The target is RlpA, a bacterial endolytic transglycosylase that cuts the glycan strands of cell wall peptidoglycan. Its binding site here is a surface of strands and loops, met by a 77-residue minibinder with three helices.

Target sequence: MRYWALAGLIVLATSSAQASQTVGATWYGNELRGHRTANGEVFNPDGHTAAHRSLPFGTCLLVGNPNTGKSVKVRVNDRGPFTKGLTLDLSHGAARAIGMRSTQNVTMKKC

Starting binder sequence: MEELRRILREAFEENKEEFLEMARERGVEITEEEMREFLEKELEKIKEEKKKNPDSGIDNAEAINKAMMALLRFILQ

Structure prediction before any mutation:
């Protein structure tokens, strides 16, 4: 009897919990209120949005501030930042929600 | 200020192809040199704001990014 064939379907449901990254982040605010973001929306600095160089518009990110232990969900609606060492540019509302006061490292992962 | 201006130029040169492509796609007529001039003017504004509020705490990375984001806004109109 030859039954080697029950090495069956291990469908690894690869729910790869997306690894959290530590990235450099800054924020932008009222100086750009009412201007359009790169996806064409009117920028509201009190919202929970972010700029990223390449992530698709609409991407949901969970952004954590390791200094405060607070997190916020943001939606990517813009491009940037354009400075070495920075990956993420938060709306002022998102920065406030995590107690971020100036440029710092944050964690980020897809929601 | 001379160091900050140098870093701003470096940031622009690293990203200029993306900015030129965005301007072309949007039908915005602007040359590389006009973009450099725009960024110089934005840096002057940041310098003046720093004079008015010397305790602002704006670091170099924030200042460079602020200028670059202003250029993006000009292109996106």
């Amino acid at each position: 009897m030859r039954y080697w064939a029950l090495a069956g379907l291990i469908v690894l449901a690869t729910s790869s919990a997306q690894a959290s990254q530590t990235v450099g982040a800054t924020w932008y605010g009222n100086e750009l209120r009412g201007h359009r973001t790169a996806n064409g929306e009117v920028f509201n600095p009190d919202g929970h949005t972010a700029a990223h160089r390449s992530l698709p518009f609409g991407t949901c990110l969970l952004v954590g501030n390791p200094n405060t232990g607070k997190s916020v969900k943001v939606r990517v609606n813009d491009r940037g930042p354009f400075t070495k060492g920075l990956t993420l540019d938060l709306s002022h509302g998102a920065a406030r929600a995590i107690g971020m006061r100036s440029t710092q490292n944050v964690t980020m992962k897809k929601c | 200020m001379e160091e900050l201006r140098r870093i701003l130029r470096e940031a622009f040169e690293e990203n200029k192809e993306e900015f030129l492509e965005m301007a072309r796609e949007r039908g915005v007529e602007i040359t590389e040199e006009e973009m450099r001039e725009f960024l110089e003017k934005e840096l002057e504004k940041i310098k003046e704001e720093k004079k008015k509020n010397p305790d602002s705490g704006i670091d170099n990375a924030e200042a460079i990014n602020k200028a670059m984001m202003a250029l993006l806004r000009f292109i996106l109109q």

At the start, binder Asn15 and Phe19 on helix 1 and Met68, Met69 and Leu72 on helix 3 gather around Phe82, in a target loop. Binder Asn65 hydrogen-bonds to that loop and to target Asp89, while binder Glu14, Glu18 and Arg73 form salt bridges with target Lys84, Arg53 and Asp78, respectively.

All structures are computer models, and all outcomes are predictions drawn from them, not measurements. Each mutant is made from the best binder so far, called the parent, and compared with it.

## Mutant 1

What happens when Phe19→Val, Asp59→Glu, Glu62→Asp and Leu72→Ser are made together?

The mutant ranks far worse. In the parent, Phe19 and Leu72 rest against target Phe82, and Leu72 also meets target Arg79, while the two acidic residues only graze the target. The mutant cannot be placed reliably, so its contacts are unknown. Thinner packing around Phe82 may contribute, but no single mutation can be blamed.

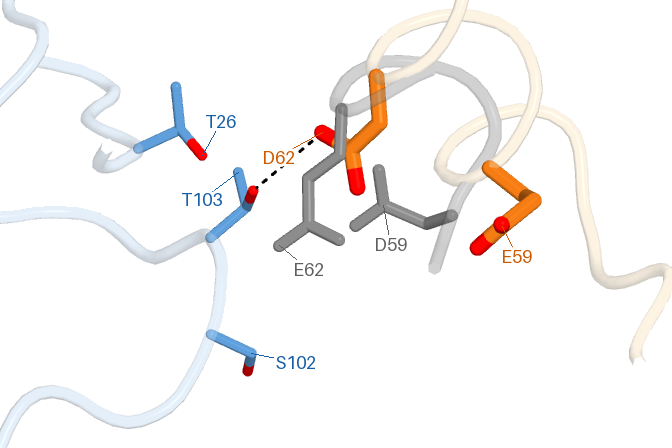
Glu62→Asp and Asp59→Glu near target Thr26, Ser102 and Thr103, with old side chains gray, new ones orange and target residues blue. The close-ups each come from a single predicted structure, whose polar contacts are dashed; the discussion ignores those that don't recur across predictions.

## Mutant 2

How does the binder fare with Asp59→Asn, Ala61→His, Asn65→Leu and Met69→Asp?

It ranks far worse, and no dependable complex emerges. Leucine cannot reproduce the side-chain hydrogen bonds from binder Asn65 to target Asp89 and the Phe82 backbone. Aspartate puts a charge where binder Met69 lies against the rings of target Tyr28 and Phe82. Either seems a likelier cause than the peripheral mutations at 59 and 61.

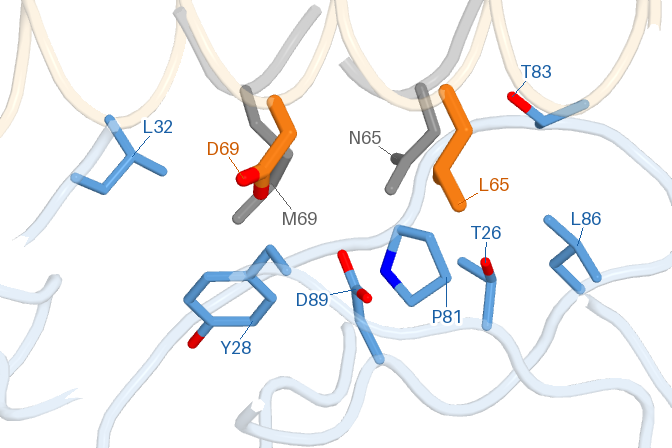
Asn65→Leu and Met69→Asp, with target Thr26, Tyr28, Pro81 and Asp89.

## Mutant 3

What does Ile58→Asn do in a binder loop?

It ranks better and becomes the parent. Neither residue holds a lasting contact with the target, but neighboring binder Asp59 now settles against target Thr103. The benefit may be indirect, with a polar residue favoring a different loop arrangement.

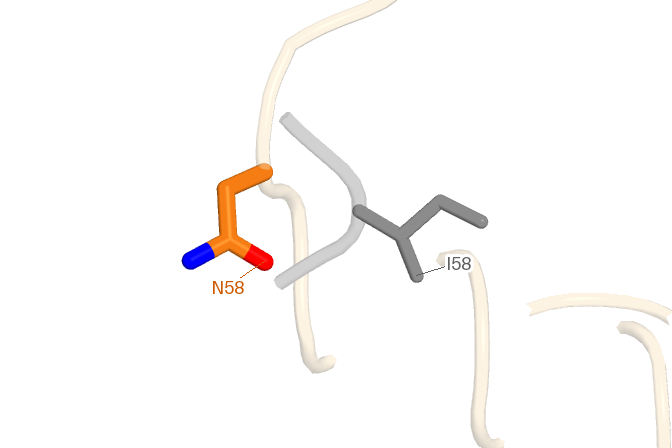
Ile58→Asn, with no target residue near enough to draw.

## Mutant 4

What follows from Asn15→Leu on helix 1?

This mutant ranks far worse. The parent's Asn15 touches target Phe82 and hydrogen-bonds to its backbone and to target Arg53. Leucine keeps the packing but loses those bonds, and binder Asp59 and Glu62 let go of target Thr103 and Trp27, respectively. Since the side chains are similar in size, the polar amide is probably what matters.

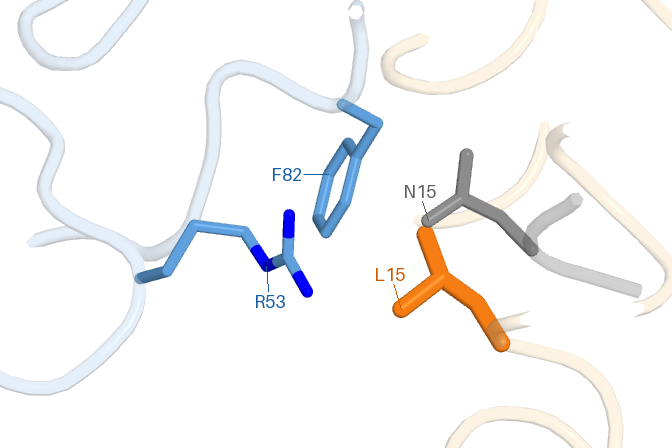
Asn15→Leu beside target Arg53 and Phe82.

## Mutant 5

Where do Glu18→Asn, Asp55→Ser, Ala61→Thr and Asn65→Val leave the design?

It ranks far worse, with no trustworthy placement on the target. The mutations remove the charge that pairs binder Glu18 with target Arg53, along with the hydrogen-bonding amide of binder Asn65. These are plausible causes, though they cannot be separated from the changes to binder Ala61, which lies against target Thr103, and outlying Asp55.

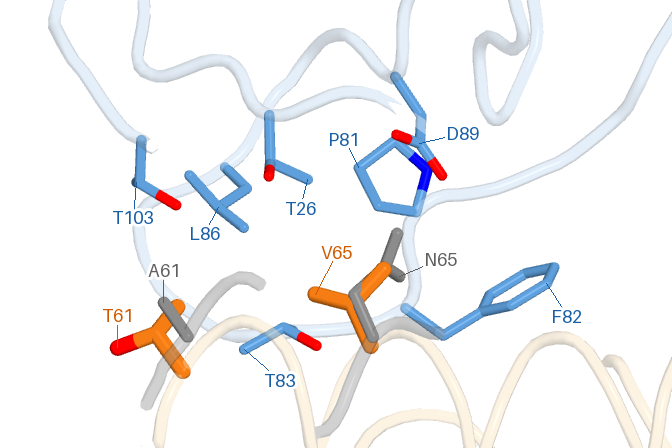
Asn65→Val and Ala61→Thr among target Pro81, Phe82, Asp89 and Thr103.

## Mutant 6

How do Leu72→Tyr and Phe74→Leu affect the ranking?

The pair ranks better, and both are carried forward. On helix 3, Tyr72 keeps leucine's contacts with target Arg79 and Phe82 and also reaches target Ala38. Binder position 74 has no stable contact before or after, and binder Asn65 loses its backbone hydrogen bond to target Thr83. The broader ring may fill the site better, but its effect is not isolated.

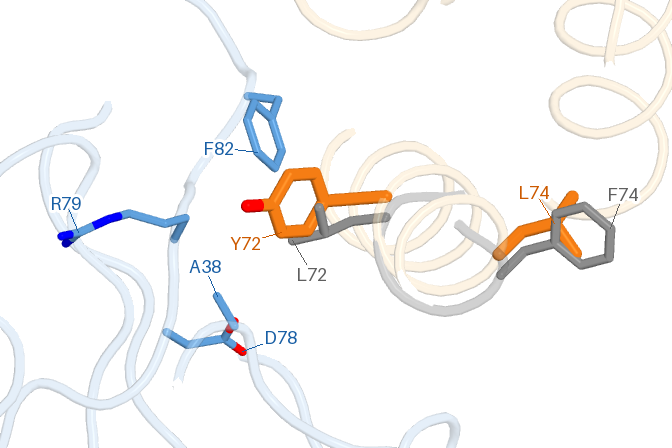
Leu72→Tyr and Phe74→Leu, with target Ala38, Asp78, Arg79 and Phe82.

## Mutant 7

What comes of Lys50→Arg, Asn58→Ser, Glu62→Gly and Ile75→Val?

Together they rank better, giving a new parent. Binder positions 50, 58 and 75 make no persistent target contact in either form. Glycine gives up the packing of Glu62 against target Trp27, while binder Lys66 gains a hydrogen bond to the Trp27 backbone and binder Ala61 eases off target Thr103. Removing the glutamate may free Lys66, one helical turn away, though any of the four mutations could contribute.

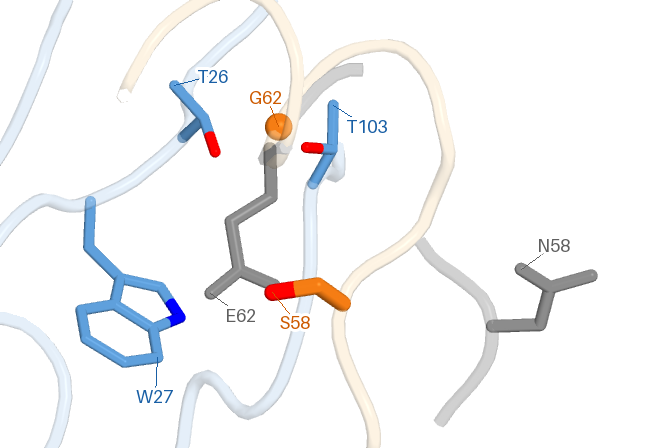
Glu62→Gly and Asn58→Ser near target Thr26, Trp27 and Thr103.

## Mutant 8

What is the effect of combining Glu18→Phe with Lys66→His?

The combination ranks far worse. Binder Phe18 finds target Phe82 but forfeits the salt bridge with target Arg53. Binder His66 still bonds to the target Trp27 backbone, but its packing shifts from target Trp27 and Glu31 to Tyr28. Fresh contacts, including some from binder Ser58, apparently fail to make up for what the charged side chains provide.

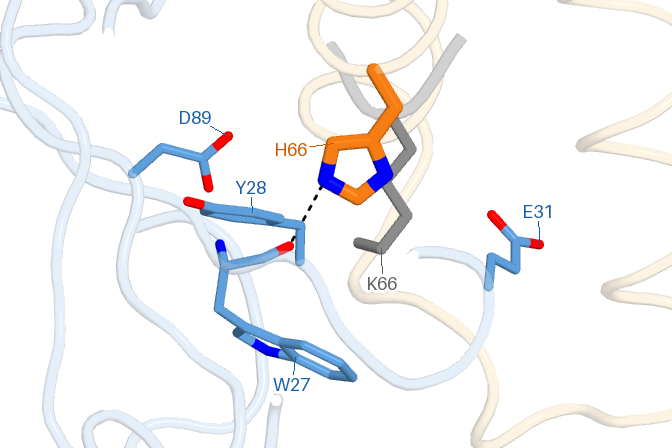
Lys66→His with target Trp27, Tyr28, Glu31 and Asp89.

## Mutant 9

How does a mutant with Asp59→Glu and Ala70→Leu compare?

It ranks far worse than the parent. Binder Asp59 hydrogen-bonds to the side chain and backbone of target Thr103, whereas the longer glutamate moves to target Ser102. Binder Leu70 adds packing against target Leu32 and His35, and binder Lys66 trades its bond to target Trp27 for a salt bridge with target Glu31. Either larger side chain could be disturbing the fit.

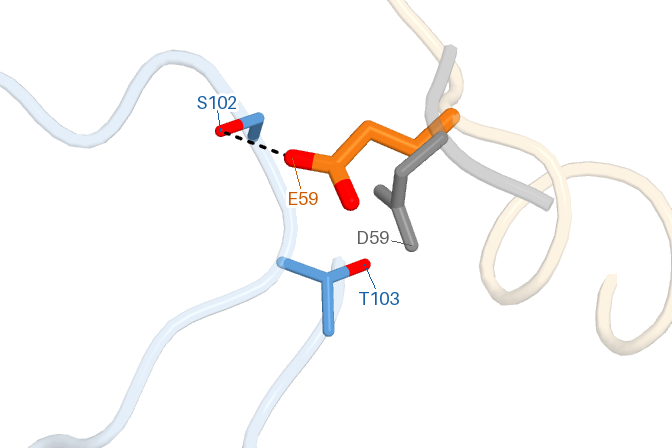
Asp59→Glu beside target Ser102 and Thr103.

## Mutant 10

What does Tyr72→Ser do on its own?

The ranking is about the same, and the parent keeps Tyr72. Serine loses the contact with target Arg79 but still touches target Phe82. A large side chain thus seems optional here, which cautions against crediting tyrosine alone for mutant 6 or blaming serine for mutant 1.

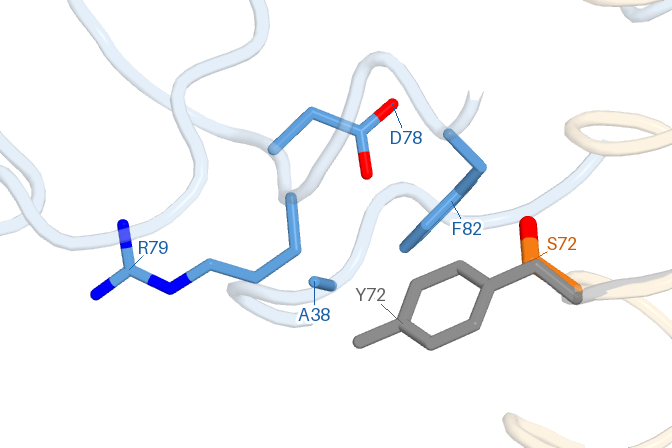
Tyr72→Ser with target Ala38, Asp78, Arg79 and Phe82.

## Mutant 11

What results from Glu10→Lys, Glu18→Arg, Met68→Glu and Arg73→Gln?

The design ranks far worse. Binder positions 18 and 73 lose their salt bridges to target Arg53 and Asp78, and position 10 leaves target Lys84. Binder Glu68 hydrogen-bonds to target Thr83 in place of methionine's packing against target Phe82, and binder Asn15 loses its bond to target Arg53. Poorer charge matching and reduced nonpolar contact probably share responsibility.

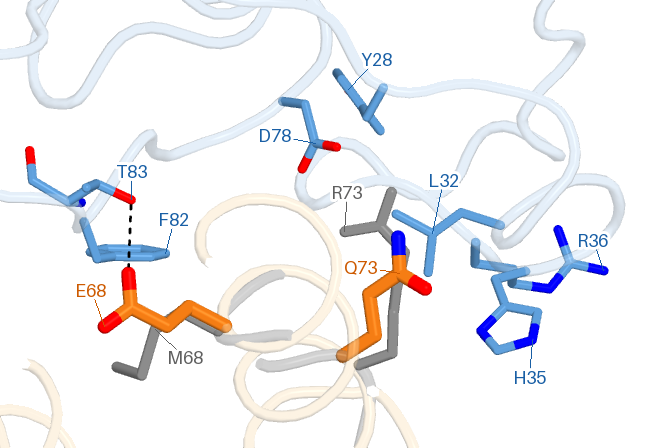
Arg73→Gln and Met68→Glu, with target His35, Arg36, Asp78, Phe82 and Thr83.

## Mutant 12

How do Ile64→Val and Lys66→Tyr fare on helix 3?

They rank far worse. The shorter valine only brushes target Thr83, where isoleucine sits snugly. Tyrosine lies against target Glu31 and Leu32 but lacks lysine's packing and hydrogen bond with target Trp27. Both positions give something up, so either may account for the drop.

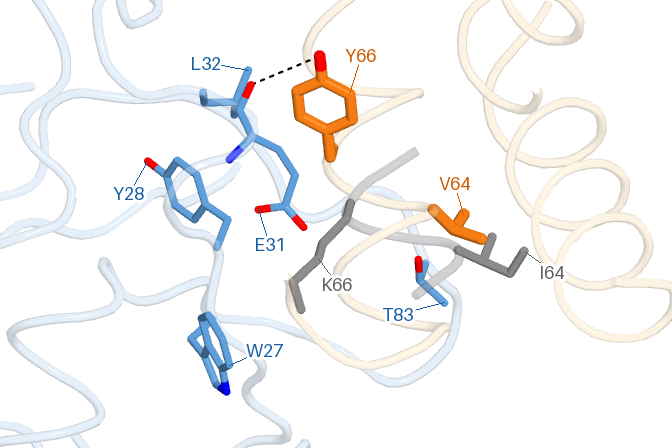
Lys66→Tyr and Ile64→Val near target Trp27, Glu31, Leu32 and Thr83.

## Mutant 13

What happens with Asn65→Thr, one polar residue for another?

The exchange ranks far worse. Threonine still touches target Thr26 and hydrogen-bonds to target Asp89, but it loses the bond to the target Phe82 backbone and the packing against neighboring Pro81 and Thr83. Asparagine's longer amide appears to bridge the target's strand and loop in a way the branched threonine cannot. This also fits mutants 2 and 5, which put leucine and valine here.

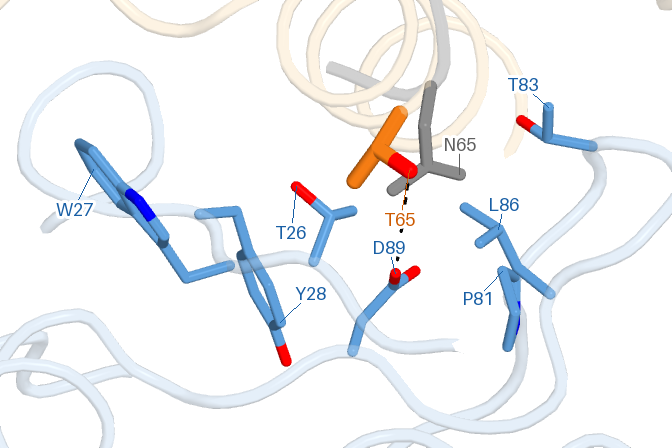
Asn65→Thr among target Thr26, Pro81, Thr83 and Asp89.

## Mutant 14

How does Leu76→Lys, near the binder's C terminus, affect the design?

It ranks far worse. Leucine rests on target Ala38, while lysine finds no regular partner, and farther along the helix binder Lys66 disengages from target Trp27. A small hydrophobic contact may help seat the whole helix, a job poorly suited to a flexible, charged side chain.

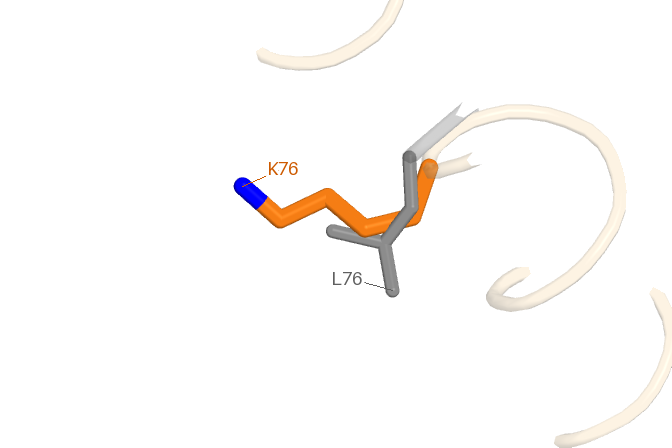
Leu76→Lys, with the old binder overlaid on the new pose and no target residue near enough to draw.

## Mutant 15

What do Ala11→Trp, Phe19→Tyr, Ala61→Leu and Ile64→Thr do together?

This set ranks far worse and leaves the binder's position uncertain. In the parent, Phe19 and Ile64 press against target Phe82 and Thr83, respectively, and the alanines just skim the same loop. Three larger side chains may crowd it while threonine offers less nonpolar surface, but there are no reliable new contacts to confirm this.

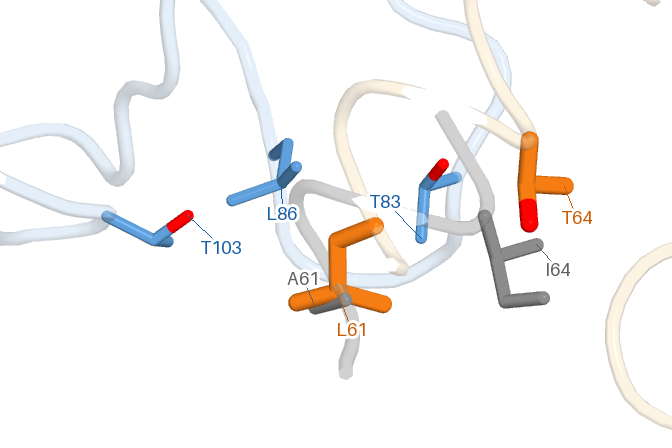
Ala61→Leu and Ile64→Thr, with target Thr83, Leu86 and Thr103.

## Mutant 16

Where does the pairing of Glu10→Tyr and Ile64→Gln rank?

It ranks far worse than the parent. Binder Gln64 keeps contact with target Thr83 and even adds a hydrogen bond, but binder Tyr10 scarcely reaches target Lys84, and binder Asn15 loses its bond to target Arg53. A new hydrogen bond need not be a net gain, since polar groups must give up water to form it.

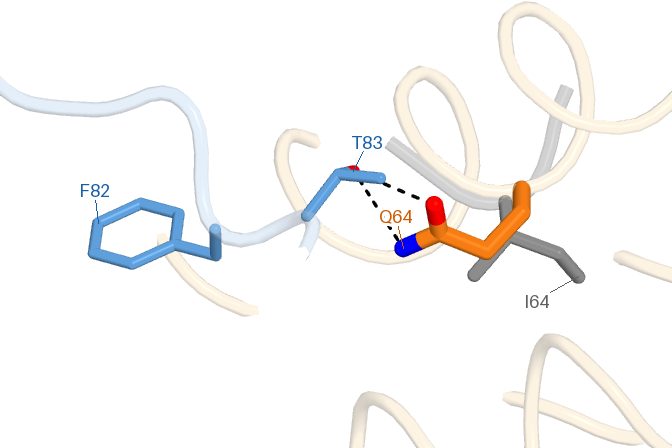
Ile64→Gln beside target Phe82 and Thr83.

## Mutant 17

What is the effect of Glu10→Lys alone?

The mutant ranks worse. Binder Glu10 lies against target Lys84, whereas lysine keeps no contact, plausibly because like charges repel. Binder Lys66 also loses its bond to target Trp27. The decline is smaller than in mutant 11, suggesting that the other mutations there add a cost.

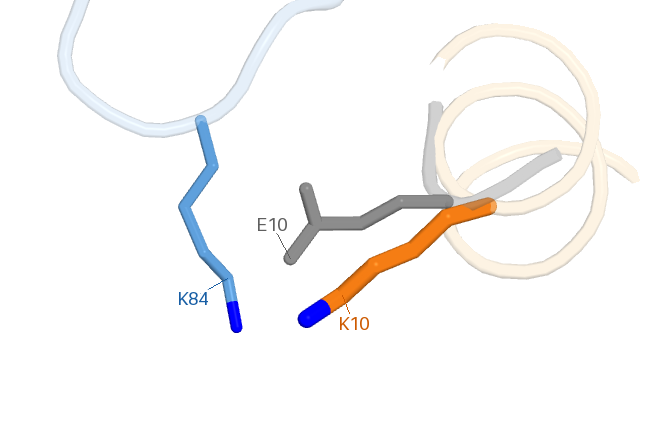
Glu10→Lys beside target Lys84.

## The resulting binder

The best design is mutant 7, which ranks far better than the start and has a confidently predicted interface. It carries Lys50→Arg, Ile58→Ser (by way of asparagine), Glu62→Gly, Leu72→Tyr, Phe74→Leu and Ile75→Val.

Final binder sequence: MEELRRILREAFEENKEEFLEMARERGVEITEEEMREFLEKELEKIKEERKKNPDSGSDNAGAINKAMMALYRLVLQ

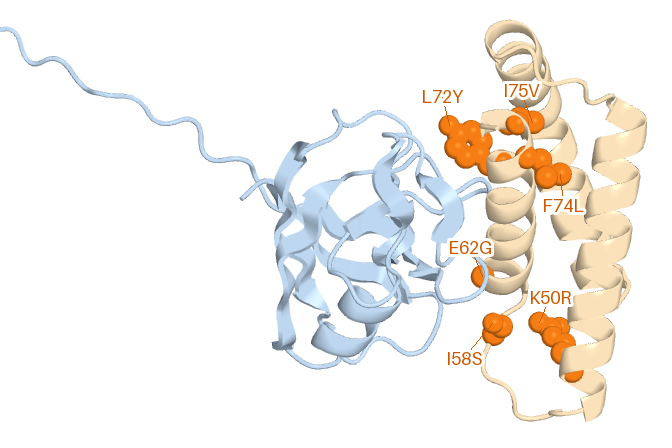
The final complex, with the target pale blue, the binder pale orange and side chains that differ from the start as orange spheres.

The predictions favor a binder that surrounds target Phe82 with nonpolar side chains, here Phe19, Met68 and Met69, and holds its backbone with asparagines at binder positions 15 and 65. Single mutations support those asparagines, a hydrophobic Leu76 against target Ala38, and glutamate over lysine at binder position 10. Binder position 72 accepts tyrosine or serine.

Combined mutations suggest, less firmly, keeping binder Glu18 and Arg73 opposite target Arg53 and Asp78, and binder Asp59, Ile64 and Lys66 against target Thr103, Thr83 and Trp27, respectively. The better-ranked designs preserve these residues and carry a small polar side chain at binder loop position 58. The changes to avoid, by these predictions, are replacing either anchoring asparagine, putting charges into the hydrophobic contacts, and trading established salt bridges or hydrogen bonds for extra bulk.